# A minibinder on the exposed strand and helix of a 2'-5' RNA ligase

The starting design is a 70-residue minibinder that lays its first strand alongside a strand of the target, a 2'-5' RNA ligase from Eubacteriales, and rests its helix against a neighboring target helix. All structures and binding outcomes here are computed predictions, with no assay behind them.

Target: MADKALYVLAGYDDKTEAYLSGIQDKLYSLGFSGFHTKNIPMHITLGSFPCDKEEELKKLVRKTAYEVSAFDVTVNHVGIFGGAQVLFAAPDVSHDLLSLKERFGDSTNWTAHTTFLIDAPEVIYKALPHVMEDFSTFGGKITSLHLYEFFPTRHILAVNLKDSQTKSNPMDKR

Starting binder: RVYLFRVDEDYTIYALDADTGSVMTVKAKNKKDLLKKVEELAEILKKEDAEADDDDDGDGSPFNIIFNFN

Folding the sequences together gives this model.
């Protein structure tokens, strides 16, 4: 198990969260339990950092949220990482998404993704058809940033991106 | 290795090997056939992963997989 670390996550609006978490909940109802994804909202991980960077990251997250407007994403693929241990939804990587990622580290080998399930390859490939059944390309929205420490889980900070307040969002706490 | 999948309105499955850029298309007739085609595709890819990947130290840990990406 990796050491405890800090994670900066991009959060979705209510509509996107409901759609993706609904697919994940279907997997749980079919008996695909996986590893420790259930109690964390759907998200895109932007970076991980040593725990001694907590105050620096709070400042960076707040600054970023002040400067970056909420933006649309097209979530258009289902994906599997090598070794078939992660089943995920993938957005198209737009300039807005890539620019946001780059505030939190190099994007050279980064694959933007939102995890549905982490499990052994046999399980991941058995789950794939069930996700594909309900998944279609849809327009989503990134509306918030979050700072977490894992594990044990501590939700340190949630901030709305600029212009995210046109509607209520579940990931978007002001 | 990264595999990406999507399905169009006409039940056409697009499968991309993101590392090579190769794209495969598979047409299904209806939703039932779609699920069958995805199951068949998954079996093929499972075999390819098993044959190409001898990475036994990659246990089921979410931290090794999720958080190894920047």
């Amino acid at each position: 198990m990796a050491d405890k670390a800090l994670y900066v996550l991009a959060g979705y609006d209510d509509k996107t969260e409901a759609y993706l978490s609904g697919i994940q909940d279907k997997l749980y109802s079919l008996g695909f339990s996986g590893f420790h994804t259930k109690n964390i909202p759907m998200h895109i991980t932007l970076g991980s950092f040593p725990c001694d960077k907590e105050e620096e990251l709070k400042k960076l997250v707040r600054k970023t949220a002040y400067e970056v407007s909420a933006f649309d994403v097209t979530v258009n693929h289902v994906g599997i990482f090598g070794g078939a241990q992660v089943l995920f939804a993938a957005p198209d990587v737009s300039h807005d998404l890539l620019s946001l990622k780059e505030r939190f580290g190099d994007s050279t080998n980064w694959t933007a993704h939102t995890t549905f399930l982490i499990d052994a390859p046999e399980v991941i490939y058995k789950a794939l058809p069930h996700v594909m059944e309900d998944f279609s390309t849809f327009g989503g929205k990134i509306t918030s940033l979050h700072l977490y420490e894992f594990f044990p889980t501590r939700h340190i900070l949630a901030v709305n991106l600029k212009d995210s307040q046109t509607k209520s969002n579940p990931m978007d706490k002001r | 290795r990264v595999y990406l999948f999507r399905v169009d309105e006409d039940y056409t499955i697009y499968a991309l090997d993101a590392d090579t850029g190769s794209v495969m298309t598979v047409k299904a007739k209806n939703k039932k056939d779609l699920l069958k085609k995805v199951e068949e595709l998954a079996e093929i890819l499972k075999k390819e992963d098993a044959e190409a990947d001898d990475d036994d130290d990659g246990d089921g840990s979410p931290f090794n997989i999720i958080f190894n990406f920047n």

Binder R1, Y3 and F5 form backbone hydrogen bonds with target G82, I80 and V78. Binder V2 lies against target F81, while L4 and R6 meet target H77. The binder helix, from K31 to D49, covers target Y125, L128, P129, M132 and E133. After an acidic linker, the tail reaches more distant target residues, including Y7, I118 and F151.

Every replacement is in the binder, and each mutant is built on and compared with the incumbent, the best design so far.

## The helix face and the linker

A42E is predicted to be severely damaging. Like the alanine, the glutamate touches target Y125, but the binder shifts. Its first strand picks up contacts, while V38 and E39 leave target P129 and K46 leaves Y125. A long, charged side chain probably cannot sit where a methyl group lets the helices approach closely.

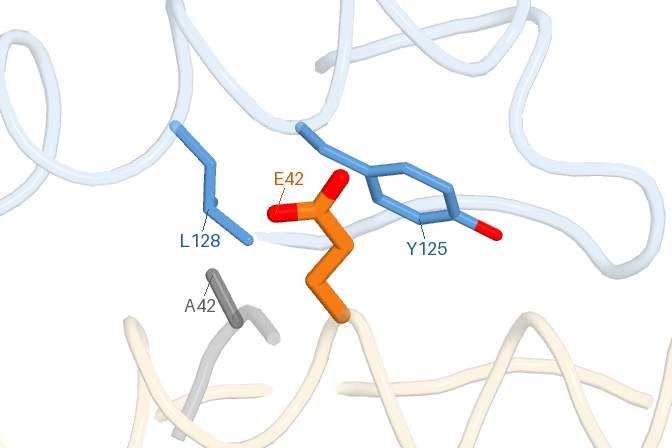
A42E near target Y125 and L128, with the old side chain gray, the new one orange and target residues blue. Throughout, dashed lines are the polar contacts of just the one model drawn; the discussion ignores those that don't recur across predictions.

G60V is predicted to be tolerated, with no real gain. The glycine has no stable partner, whereas the valine reaches target F81. The pose moves, and binder I66, F67 and F69 lose target I118, Y7 and F81, so one hydrophobic arrangement seems to be traded for another. The starting design remains the incumbent.

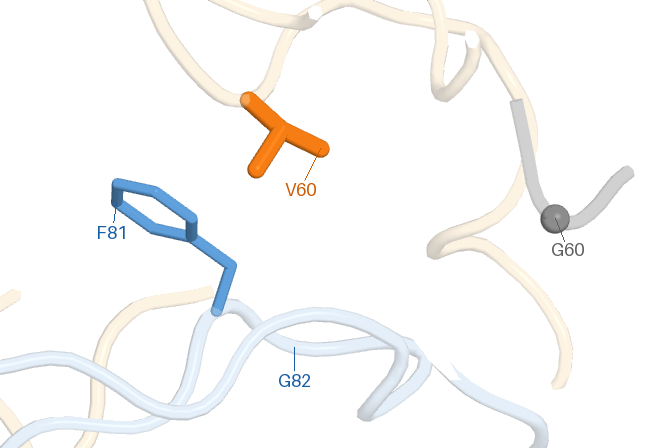
G60V beside target F81 and G82, with the old binder overlaid on the new pose.

## The paired strand, the tail and the helix rim

F5L+F69Y is favored by the calculation and becomes the incumbent. L5 keeps the backbone hydrogen bond to target V78 and the contact with M132, but gives up the phenylalanine's contacts with I80 and L128. Y69 adds target A84 and V86 to its F81 contact and makes backbone hydrogen bonds with H113 and T115. As the pose adjusts, binder I65 and I66 release target V86 and I118. Leucine may fit better between strand and helix, or the tail may settle better; the two effects cannot be separated.

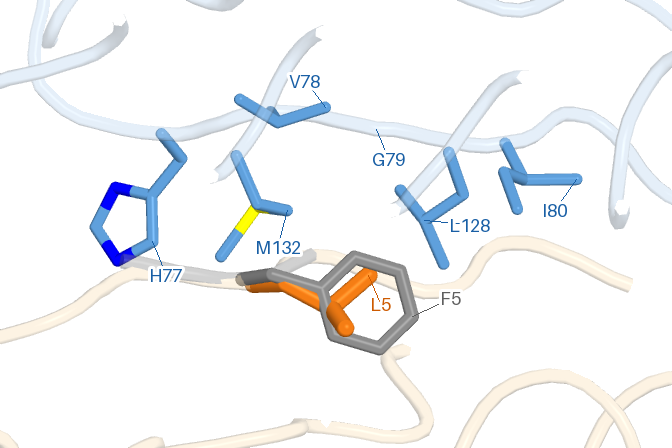
F5L among target V78, I80, L128 and M132.

L35Y is predicted to be advantageous. The leucine touches only target P129 in the incumbent. Tyrosine keeps that contact, extends to H130 and hydrogen-bonds with it. This plausibly suits an interface rim, where a ring can cover proline while its hydroxyl finds a polar partner. Y35 is carried forward with L5 and Y69.

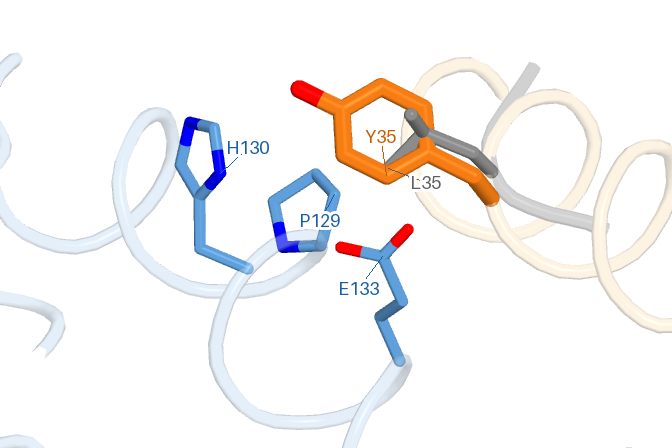
L35Y with target P129, H130 and E133.

The calculation strongly disfavors V2I. Valine rests on target F81, but isoleucine finds no lasting contact, the binder shifts, and its D49 loses target G82. Both side chains are β-branched and suit strands, so the likelier problem is room for the extra carbon.

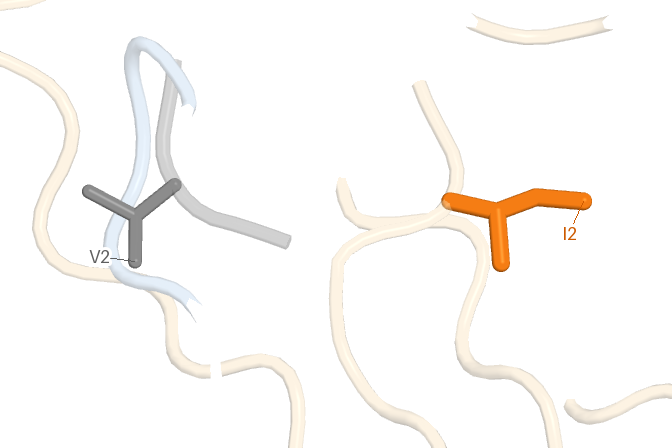
V2I, with the old binder overlaid on the new pose and no target residue close enough to draw.

## The linker and the end of the helix

G58D+S61F is predicted to be tolerated, but does not displace the incumbent. Neither position engages the target before or after. Backbone hydrogen bonds appear from binder Y69 to target T115 and from N70 to H43, without apparent benefit.

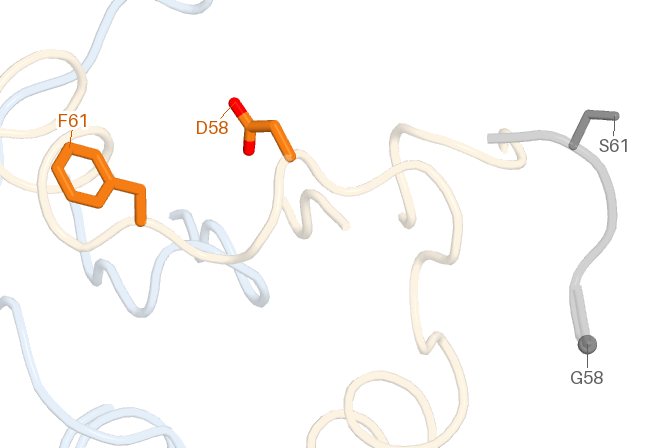
G58D+S61F, with the old binder superimposed on the new pose and no target residue nearby.

For E51A+S61F, the prediction is heavy damage. The pose shifts although neither site, old or new, has a stable target partner, so the contacts do not explain the loss. S61F also occurs in the preceding, tolerated pair, which casts suspicion on E51A or the combination without settling it.

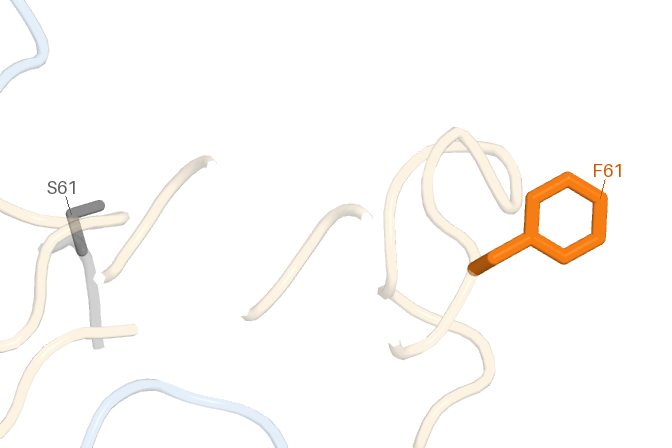
S61F, with the old binder overlaid on the new pose and no target residue in range.

D59E makes essentially no difference in the calculation and is not kept. The charge is conserved, and neither acid holds on to the target. Binder P62, F63 and I65 gain contacts with target F35, A2 and A84, again suggesting that the tail can rearrange to little effect.

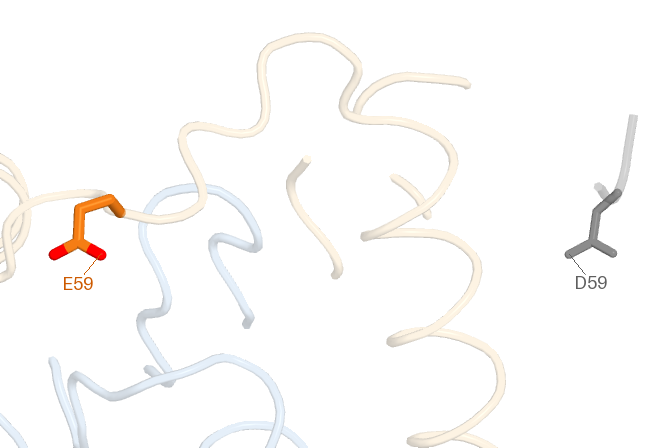
D59E, with the old binder superimposed on the new pose and no target residue close by.

## Along the target helix

Y35S is disfavored by the calculation. Serine hydrogen-bonds to target E133, but loses the tyrosine's packing against P129 and H130 and its hydrogen bond to H130. Taken with the leucine result, this suggests that the site rewards reach and surface coverage, which a hydroxyl alone cannot supply.

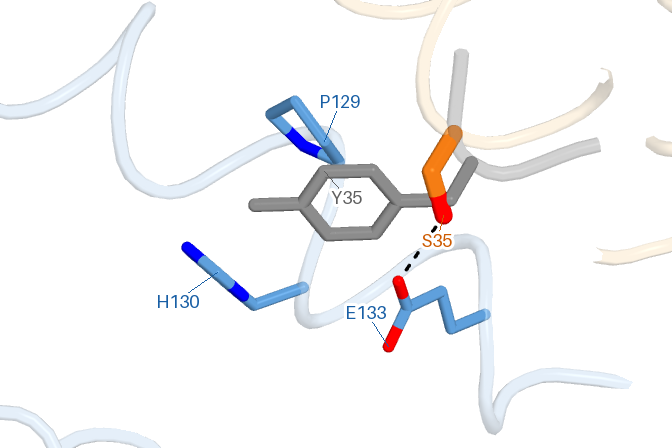
Y35S beside target P129, H130 and E133.

K31R is predicted to be neutral, so lysine stays. Arginine retains the contact with target E133, hydrogen-bonds to its backbone and forms a salt bridge with D134. Either base suits this acidic patch, and the added bonds may be worth little because water competes for them.

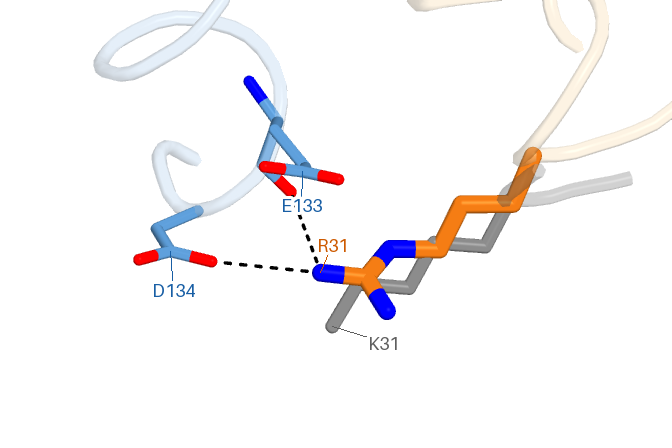
K31R next to target E133 and D134.

A42K comes out as severely damaging in the prediction. The alanine sits against target Y125, but with lysine the binder has no reliable placement from which to read contacts. Since both charges fare badly here, bulk or the burial of charge is a likelier cause than its sign.

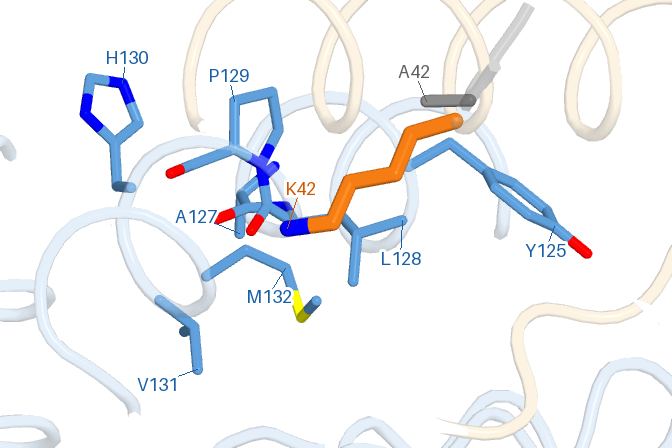
A42K overlaid on the earlier pose, near target Y125, L128, P129 and M132.

## The strand and its neighboring helix

R1G+S61F is strongly disfavored by the calculation. The backbone hydrogen bond from binder residue 1 to target G82 disappears, position 61 remains unengaged, and the binder adopts a different pose. Glycine can make the same backbone bond, but its flexibility might fray the strand end. That is tentative, since R1G is not tried alone.

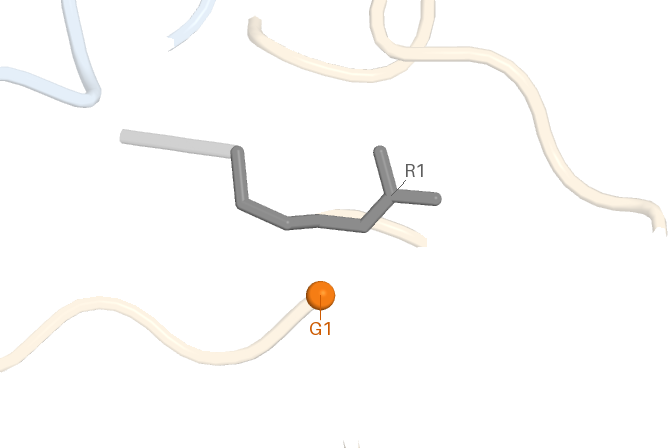
R1G, with the old binder overlaid on the new pose and no target residue near enough to show.

L45I is predicted to be damaging. Isoleucine still touches target Y125, but binder D49 loses its packing and hydrogen bond there, along with its contact to target G82. New tail contacts with target A2 and Q85 do not compensate. β-branching is less comfortable in a helix and may disturb the next turn, where D49 sits.

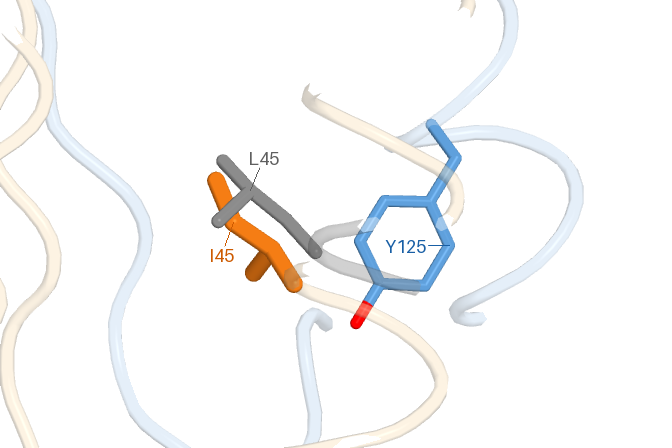
L45I against target Y125.

The calculation comes down heavily against L5G. Leucine pairs its backbone with target V78 and leans on M132, whereas the glycine mutant cannot be docked with any certainty. Removing the side chain probably leaves a cavity and loosens the strand, both of which leucine and phenylalanine would avoid.

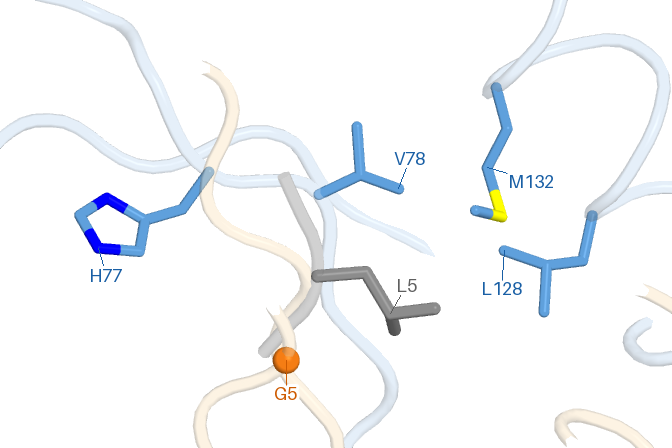
L5G among target H77, V78, L128 and M132.

## The linker, the tail and the middle of the helix

D59E+S61F is predicted to be tolerated, leaving the incumbent in place. The pose moves, but neither position has a persistent target contact in either version. As D59E alone is also neutral, the phenylalanine appears to add nothing here.

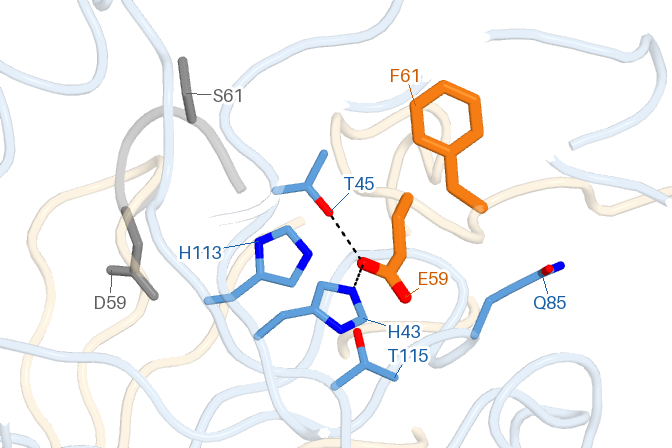
D59E+S61F near target H43, T45, Q85, H113 and T115, with the old binder overlaid on the new pose.

V38F+N70S is predicted to be highly damaging, and it yields no trustworthy pose. In the incumbent, V38 nestles among target L128, P129 and M132, while N70 has no stable partner. An aromatic ring crowding the valine's niche is the natural explanation, though a contribution from N70S cannot be excluded.

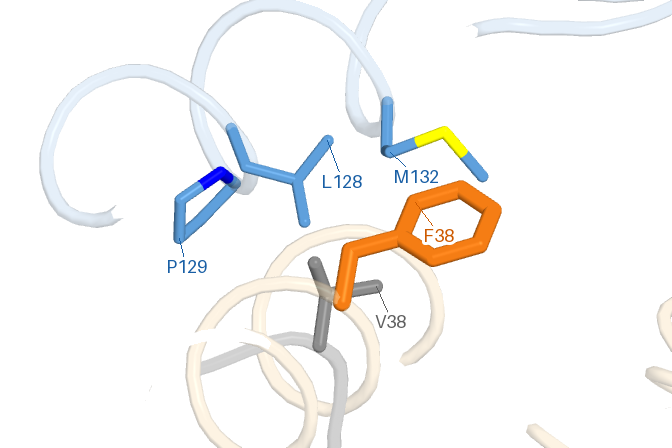
V38F overlaid on the earlier pose, with target L128, P129 and M132.

## The whole interface

The best design overall carries F5L+L35Y+F69Y. The calculation strongly favors it over the start and models its interface with confidence.

Final binder: RVYLLRVDEDYTIYALDADTGSVMTVKAKNKKDLYKKVEELAEILKKEDAEADDDDDGDGSPFNIIFNYN

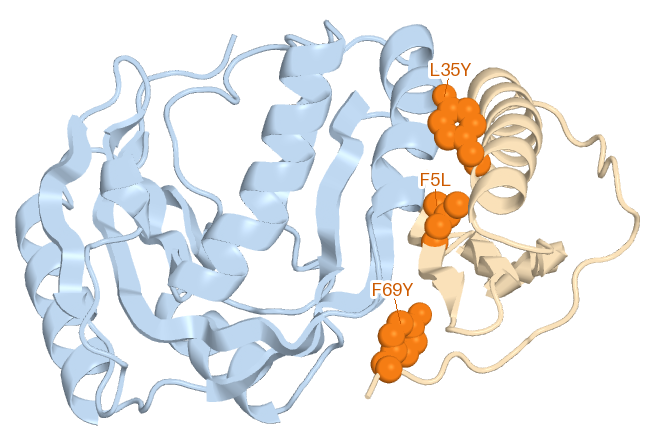
The final complex, with the target pale blue, the binder pale orange and the replaced side chains as orange spheres.

The predictions favor a binder that pairs a strand with target V78, I80 and G82, through the backbone of its positions 5, 3 and 1. Along that strand they prefer valine to isoleucine at position 2, against target F81, and a hydrophobic residue such as leucine at 5, against M132. Binder L4 and R6 cover target H77, though neither is varied.

On the helix, they favor tyrosine at 35 for target P129 and H130, a compact valine at 38, and alanine at 42. Leucine at 45 and the hydrogen-bonding D49 complete the cradle around target Y125. Lysine or arginine serves at 31, opposite target E133.

The things to avoid are long, charged residues at 42, serine at 35, β-branching at 45 and glycine at 5. Evidence from paired replacements also argues, less firmly, against glycine at 1, phenylalanine at 38 and alanine at 51. The linker and tail, Y69 included, keep no steady target contacts in the final model, so the predicted binding rests on the paired strand and the closely fitted helix.